Refining a minibinder against the glycine cleavage system H protein

The target, the lipoate-binding H protein from Levilactobacillus: MIDRLETSADALWLTPQAPGIVRLGFADNGRELVGPVKHLTWQTQTGRVNLGDPFLMVEGTKETIVLRFPLAGRIKQINPDLVAHPEWLDTHNDARDWMVDLDDE

The starting binder, 74 residues long: QNYYANGEYPEVTIEFELPGGRKVKLTRRPDGHNVLPDRALITVKEFLKHLPEFEKILEPVDKEYAKKLKKLNQ

Here is the predicted structure of the unmutated complex.
Amino acid sequence: MIDRLETSADALWLTPQAPGIVRLGFADNGRELVGPVKHLTWQTQTGRVNLGDPFLMVEGTKETIVLRFPLAGRIKQINPDLVAHPEWLDTHNDARDWMVDLDDE
Amino acid sequence: QNYYANGEYPEVTIEFELPGGRKVKLTRRPDGHNVLPDRALITVKEFLKHLPEFEKILEPVDKEYAKKLKKLNQ
């Protein structure tokens, strides 16, 4: 299991989603590292978070990683369908491989 | 789908300085995603405040990506 902030920085993309909201999702470097995704476990689903706080454990066929927040904010929502569809992280599809929306407070 | 495997569409990293002297790196990928390669920003608010400046700096890079991608799909 890999659990480092630098790994999360390579594994996550950030996109403005709406005024005051940044969306985090799964980048290709994360897909390359873990292989096909088998299982997901949320570490943090609500509340205010800081740089480096863990939020999602991703278990793939090649590796298990714990993703950590690359910036501080407040969790606005998580993708509620990901636990039921871990394979959505296997493809680059922004509608499916997004993970967390953070707002500016 | 990665059209850039041979290095023709490289990632671009910019570095800028926030008030207070903190340095931030932002990497723009050819698919339009942003990545923070270091632990740099403190908050969502700071990221969003400076994002228009990043987009302006990245505009010629994004135009070149779009032009090359359009050419590849012909």

The site centres on the target's strand residues Trp13, Leu14, Pro16 and Val22, along with Leu71 and Ala72 in a loop and Leu102 to Asp104 near the C-terminus. The binder meets it with its third strand, a loop and its first helix. All structures and affinity outcomes here are computed, with no experiment behind them. Each candidate changes binder residues in the incumbent, the best design so far, and is compared with it.

The first candidate is p.His33Met + p.Val44Asn. His33 rests on target Trp13 and hydrogen-bonds to target Asp94, while Val44 nestles among the target's Val22, Leu71 and Leu102 to Asp104. The pair is expected to reduce affinity sharply. No reliable complex emerges, plausibly because a hydrogen bond is sacrificed and a polar amide enters a greasy patch.

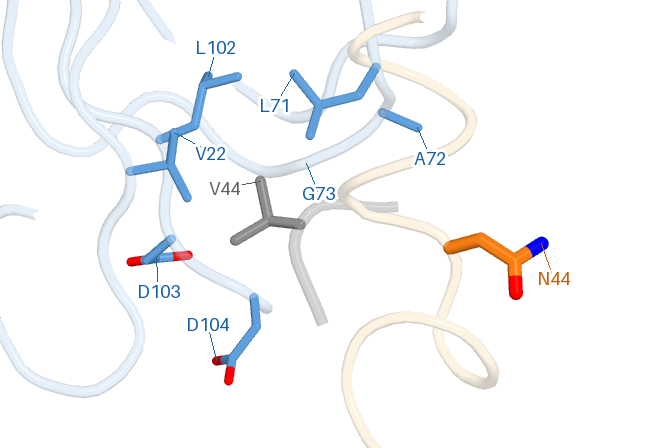
p.Val44Asn overlaid on the incumbent's pose near target Val22, Leu71 and Leu102, with the old side chain gray, the new one orange and target residues blue. Here and below, any dashes link polar atoms that lie close in one sampled model; the text follows the consensus of the predictions, so the two can differ.

In p.Pro37Leu + p.Leu48Ile, the loop proline only grazes target Ala9, and the helical leucine lies against target Gly20 and Val22. This is predicted to be deleterious, and the binder's placement becomes uncertain. A looser loop or isoleucine's branching near the backbone could be responsible.

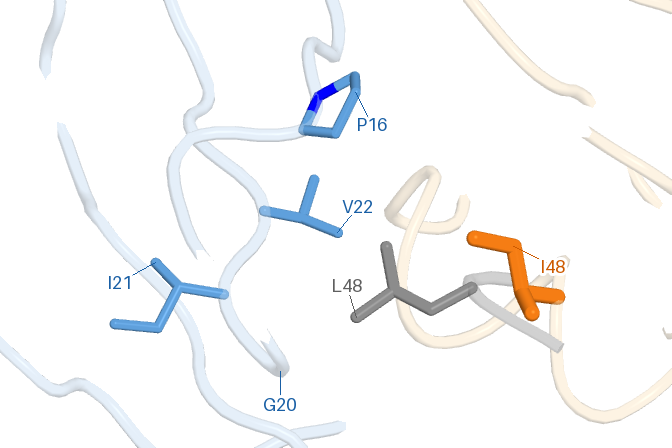
p.Leu48Ile overlaid on the incumbent's pose, beside target Gly20 and Val22.

Next comes p.Asp31Asn + p.Phe47Leu. Asp31 touches target His92 and sits near the like-charged target Asp28; Phe47 covers target Leu14, Val22 and Leu71. Predicted affinity falls steeply. Removing a repulsion sounds helpful, but without a dependable pose neither change can be assigned the loss.

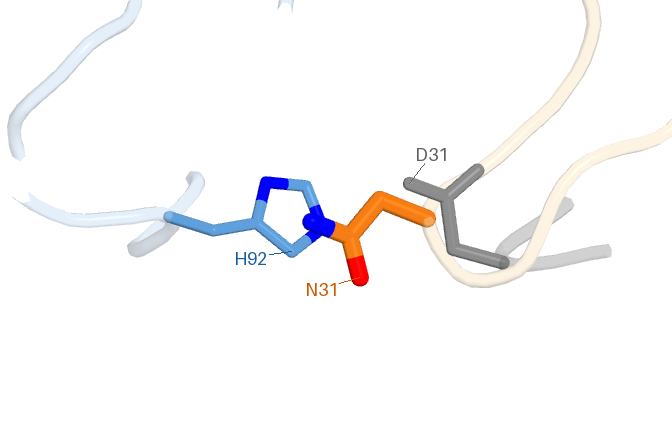
p.Asp31Asn overlaid on the incumbent's pose, near target His92.

With p.His33Trp + p.Lys45Ser, the histidine at target Trp13 and Asp94 is replaced, as is a lysine brushing target Asp104. The prediction is strongly deleterious, with no settled binding mode. Tryptophan may be too bulky here, and serine supports a helix less well than lysine.

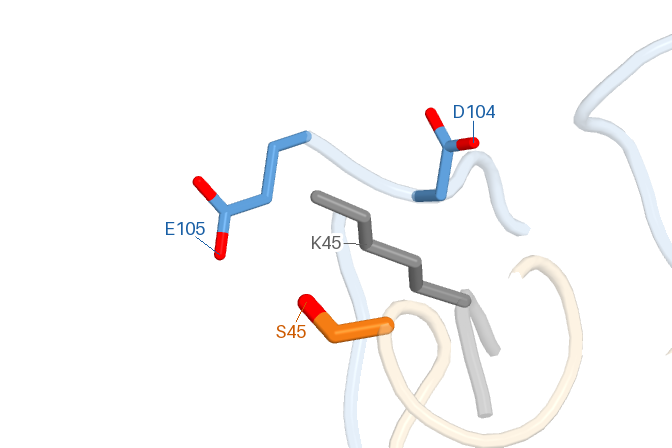
p.Lys45Ser overlaid on the incumbent's pose, by target Asp104 and Glu105.

The candidate p.Val35Ile + p.Ile42Asn alters a strand valine skimming target Ala9 and Leu12 to Leu14, and a loop isoleucine whose backbone bonds to target Ala72. A large loss of affinity is expected. The docking is unresolved, perhaps because the new side chains disturb how strand and loop are held.

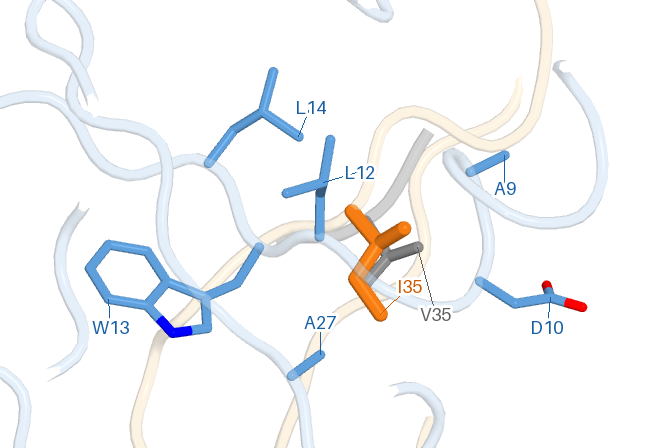
p.Val35Ile overlaid on the incumbent's pose, facing target Ala9 and Leu12 to Leu14.

In p.Asn34Lys + p.Val35Lys, that same valine changes along with Asn34, which hydrogen-bonds to the backbone of target Leu14. The combination is predicted to be deleterious and yields no trustworthy pose. Adjacent positive charges may sit poorly against this largely hydrophobic strand.

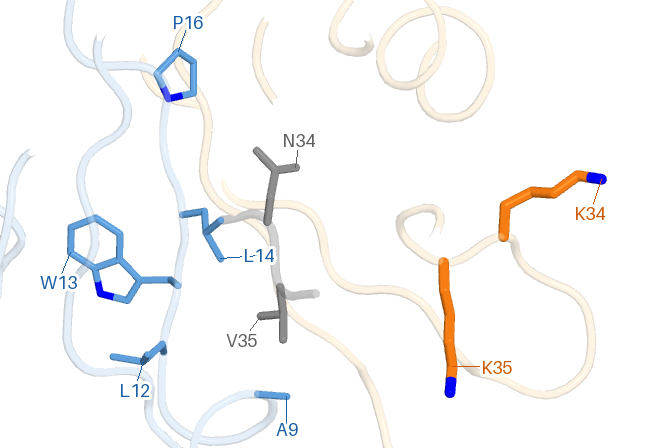
p.Asn34Lys + p.Val35Lys overlaid on the incumbent's pose, along target Leu12 to Leu14.

The pair p.Asp31Val + p.His33Asp replaces the residues touching target His92, Trp13 and Asp94. It is expected to reduce affinity. The complex is poorly defined, but an aspartate at 33 would face target Asp94 with a like charge and no ring to offer the tryptophan.

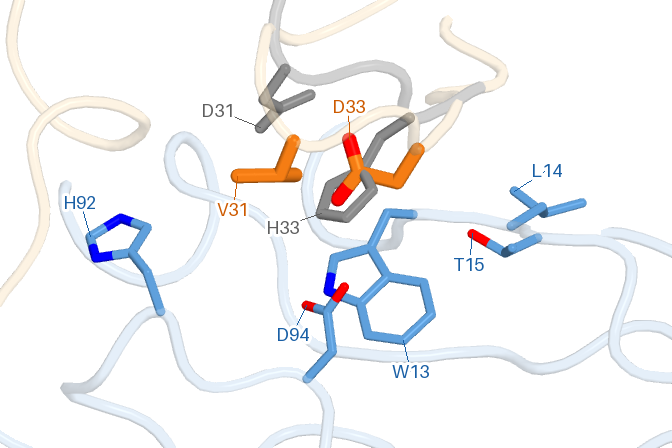
p.Asp31Val + p.His33Asp near target Trp13, His92 and Asp94.

On the helix, p.Lys45Ala + p.Leu48Val shortens the lysine near target Asp104 and the leucine on target Gly20 and Val22. The predicted effect is deleterious, with no convincing pose. Both replacements tried at 48 branch close to the backbone, so leucine's shape may matter, though neither is tested alone.

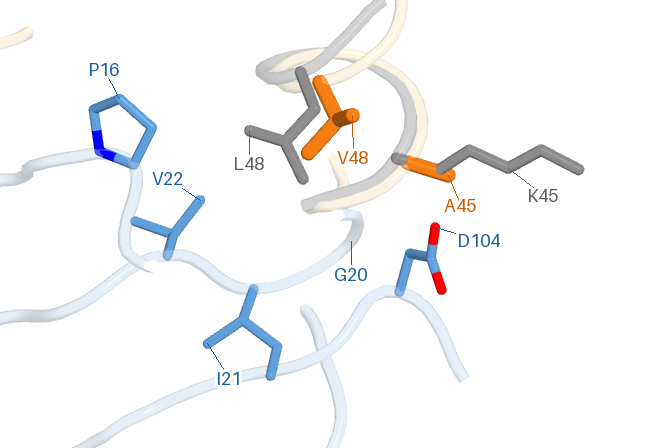
p.Lys45Ala + p.Leu48Val overlaid on the incumbent's pose, near target Gly20, Val22 and Asp104.

Then p.Val35Ala + p.Leu51Phe trims the valine beside target Leu12 to Leu14 and enlarges the leucine resting on target Pro16. Affinity is expected to drop greatly. The binder finds no clear position; alanine may weaken the strand, or phenylalanine may crowd the proline.

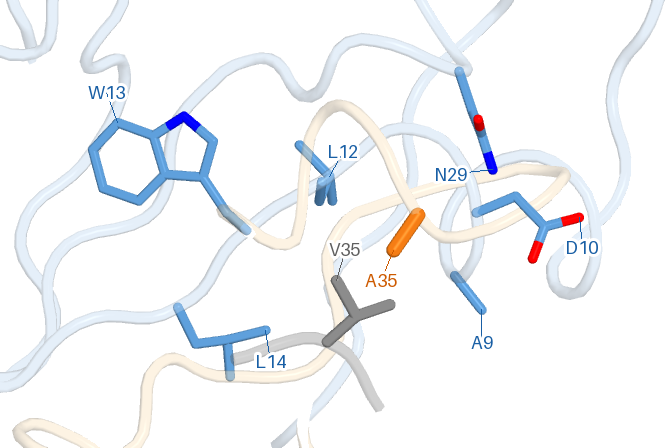
p.Val35Ala overlaid on the incumbent's pose, opposite target Leu12 to Leu14.

The changes p.Lys23Thr + p.Arg29Lys fall in the binder's second strand. Lys23 has no lasting target contact, and Arg29 just reaches target Asp28 and Asn29. They are predicted to be beneficial, and both are carried forward in a new incumbent. Thr23 stays clear of the target and Lys29 merely brushes target Asn29, so contacts do not explain the gain. Threonine's liking for strands might help the fold.

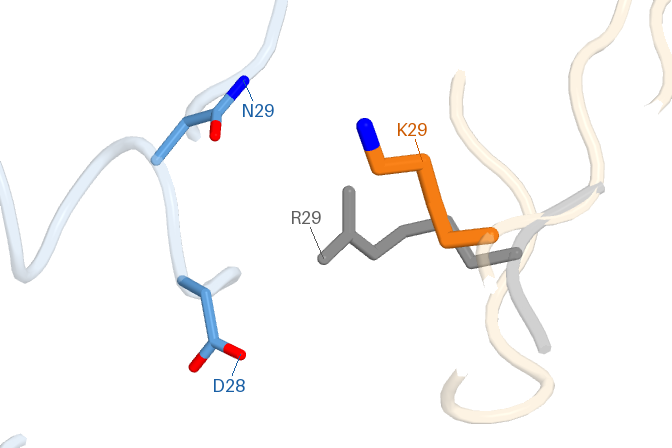
p.Arg29Lys beside target Asp28 and Asn29.

In p.Asn34Ala + p.Arg39Asn, Asn34 pairs through its backbone with target Leu14, and Arg39 leans on target Leu5. This is expected to reduce affinity severely, and the pose is indeterminate. Asparagine probably lacks the reach of arginine's long stem, while alanine is a weak strand former.

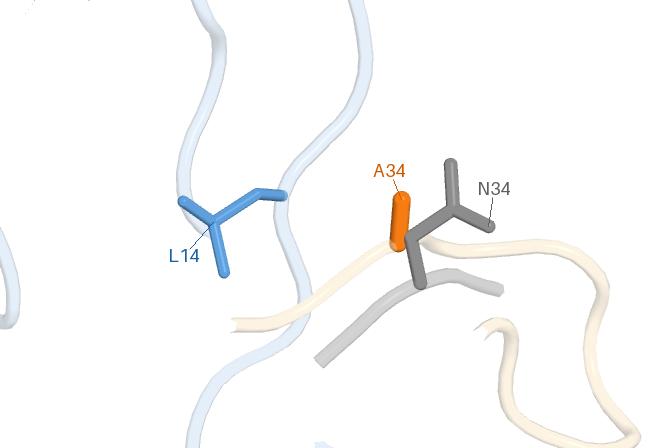
p.Asn34Ala overlaid on the incumbent's pose, at target Leu14.

The candidate p.Asn34Ile + p.Lys45Ser revisits the partner of target Leu14 and the lysine near target Asp104. It is predicted to be highly deleterious, leaving no credible complex. Ser45 has now accompanied two large predicted losses, although isoleucine could be at fault here too.

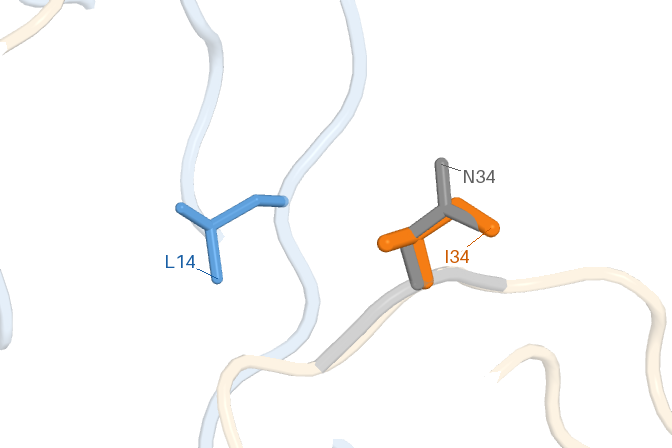
p.Asn34Ile next to target Leu14.

With p.Asn34Thr + p.Phe47Leu, the same strand position changes alongside the phenylalanine, now lying on target Val22 and Leu71. The pair is expected to enhance affinity and joins the incumbent. Thr34 keeps the backbone bond to target Leu14, and Leu47 touches target Leu14, Val22 and Leu71. Binder residues 42 and 44 lose their backbone bonds to target Ala72, while binder Ala40 gains one to target Pro70. Binder Lys29 also forms a salt bridge with target Asp10. A polar, strand-friendly threonine and a smaller helix residue may let the binder settle differently. Since Leu47 earlier fared badly alongside Asn31, context evidently matters.

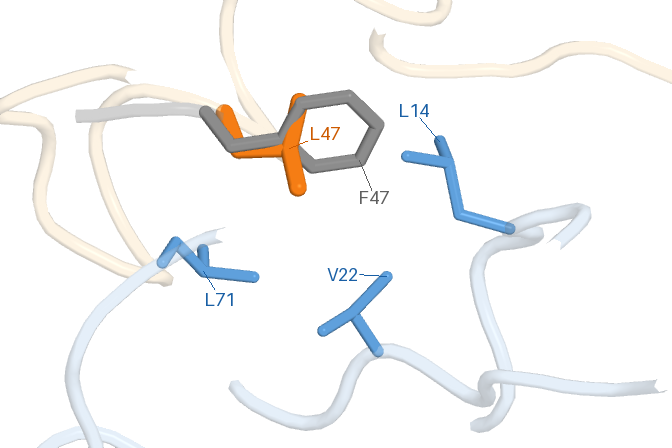
p.Phe47Leu among target Leu14, Val22 and Leu71.

Next, p.Arg39Tyr + p.Pro52Ala replaces an arginine lying across target Leu5 and Leu51, and a helical proline with no steady target contact. The prediction is beneficial, so the incumbent takes both changes. Tyr39 retains both leucine contacts and adds target Pro70, although the salt bridge from binder Lys29 disappears. A flat ring likely suits this nonpolar surface, and Ala52, still away from the target, may make the helix more regular.

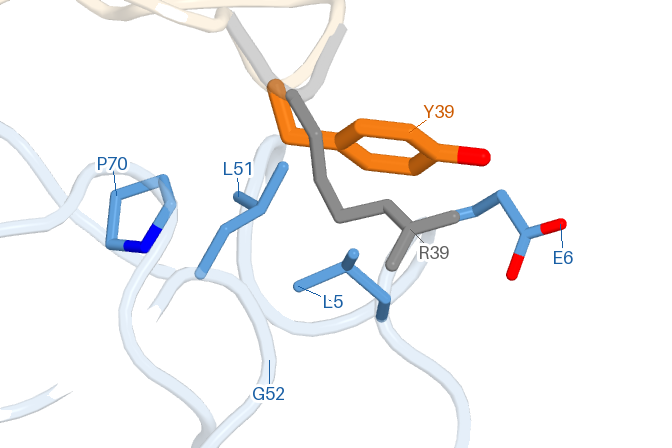
p.Arg39Tyr by target Leu5, Leu51 and Pro70.

The pair p.Asp31Asn + p.Leu47Phe neutralizes the aspartate near target Asp28 and restores the ring where leucine meets target Val22 and Leu71. A major reduction in affinity is expected. Asn31 does hydrogen-bond to target Asp28, and Phe47 adds target Leu14. However, the old backbone bonds to target Ala72 return, those to target Pro70 and Asp104 vanish, and binder Val44 leaves target Ile21. The larger ring may push the binder back toward its earlier seating.

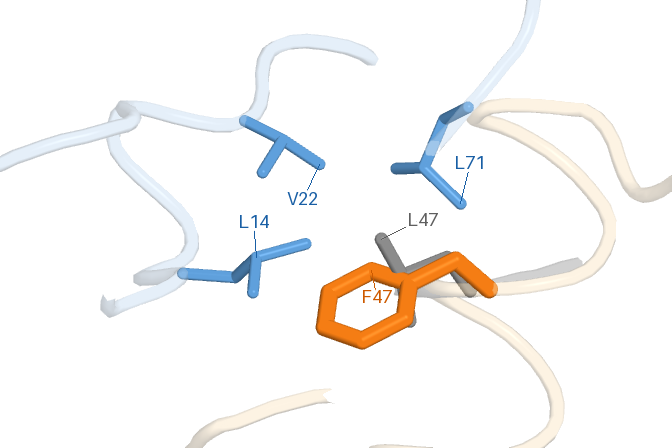
p.Leu47Phe against target Leu14, Val22 and Leu71.

In p.Val35Ile + p.Leu47Phe, the leucine on target Val22 and Leu71 changes with the valine skimming target Leu12 to Leu14 and Ala27. This is predicted to be strongly deleterious. Ile35 presses on target Trp13 and Phe47 reaches target Leu14, but the backbone bond to target Pro70 goes again, and binder Val44 and Leu48 both lose target Ile21. The repeated pattern points toward Phe47, without isolating it.

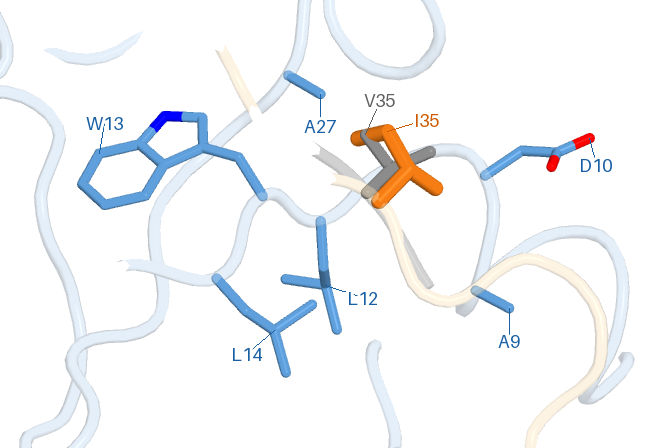
p.Val35Ile alongside target Leu12, Trp13, Leu14 and Ala27.

The candidate p.Val35Ile + p.Pro37Val combines that strand change with replacing a proline that grazes target Ala9 and Asp10. Expected affinity falls a long way, and no firm pose remains. Ile35 has fared badly with three different partners, suggesting little tolerance for its extra carbon.

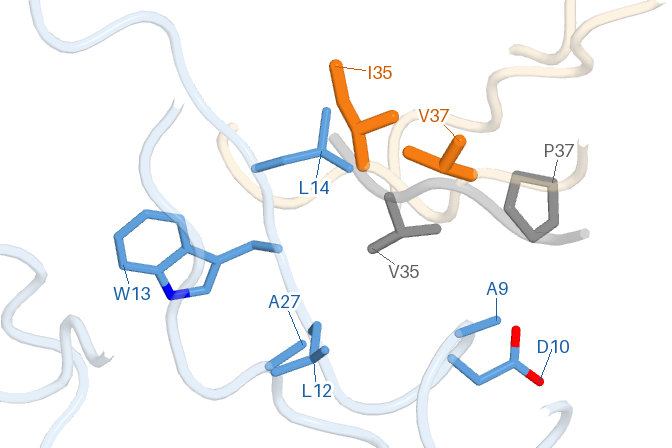
p.Val35Ile + p.Pro37Val overlaid on the incumbent's pose, near target Ala9, Asp10 and Trp13.

With p.Asp31Asn + p.Tyr39Asp, the acid near target Asp28 is removed, as is the ring spanning target Leu5, Leu51 and Pro70. The result is predicted to be deleterious. Asn31 holds no steady contact, Asp39 scarcely reaches target Leu51, and binder His33 no longer packs against target Asp94. A short, charged side chain seems a poor cover for the tyrosine's patch.

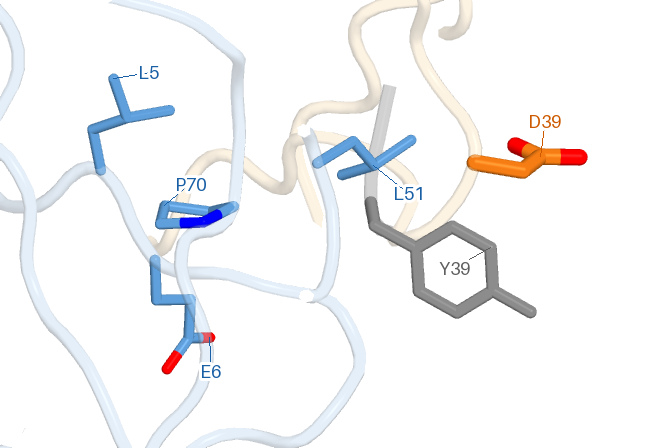
p.Tyr39Asp near target Leu5, Leu51 and Pro70.

The changes p.Pro37Trp + p.Tyr39Trp replace the proline beside target Ala9 and Asp10 and the tyrosine on target Leu5, Leu51 and Pro70. They are expected to reduce affinity substantially. Both tryptophans make broad contacts, including target Thr7 and Pro70, but the binder shifts. Its His33 abandons target Trp13 and Asp94 for target Asp3. The added bulk apparently comes at the expense of the existing fit.

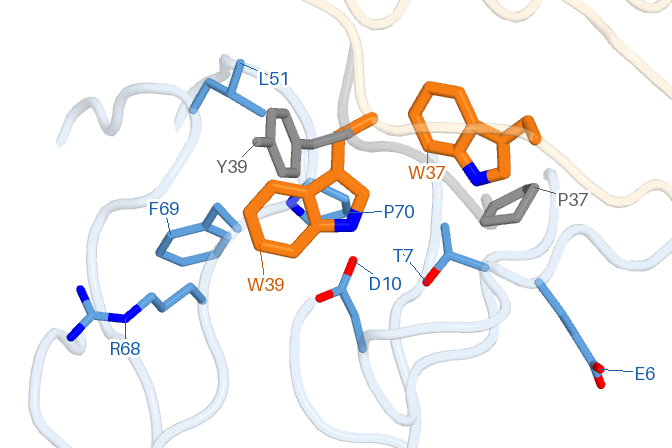
p.Pro37Trp + p.Tyr39Trp among target Thr7, Asp10, Leu51 and Pro70.

The best design carries p.Lys23Thr + p.Arg29Lys + p.Asn34Thr + p.Arg39Tyr + p.Phe47Leu + p.Pro52Ala. It has a confidently modelled interface and is predicted to bind far better than the start.

Its sequence is: QNYYANGEYPEVTIEFELPGGRTVKLTRKPDGHTVLPDYALITVKELLKHLAEFEKILEPVDKEYAKKLKKLNQ

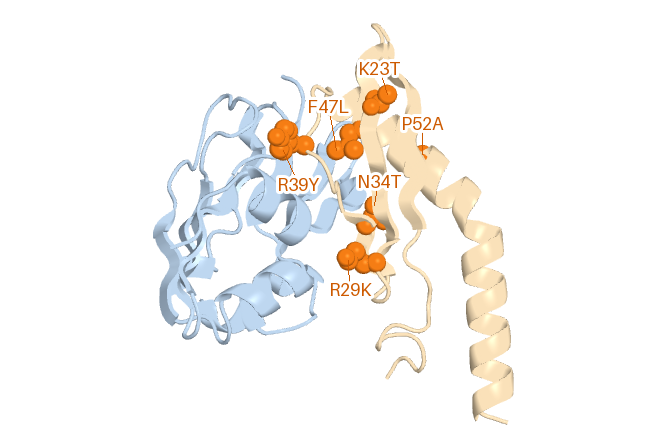
The final complex, with the target pale blue, the binder pale orange and side chains that differ from the start as orange spheres.

For this target, the predictions favor a hydrophobic helix face with moderately sized side chains. Binder Val44, Leu47, Leu48 and Leu51 together cover target Leu14, Pro16, Ile21, Val22, Leu71 and Leu102. On the binder's strand, they favor histidine at 33 for target Trp13 and Asp94, threonine at 34 with its backbone paired to target Leu14, and valine at 35. In the loop, they favor keeping Pro37 and placing tyrosine at 39 over target Leu5, Leu51 and Pro70, with binder Leu36, Leu41 and Ile42 adding nonpolar contacts and Ala40 bonding to the backbone of target Pro70.

The predictions argue against short polar residues at binder positions 39 and 44, paired tryptophans in the loop, and restoring Phe47 in this setting. No candidate replacing binder Asp31 or Lys45 improves on its incumbent, despite the like charge near Asp31. Because the changes always come in pairs, these preferences are inferences, but they favor preserving the binder's seating over simply adding contacts.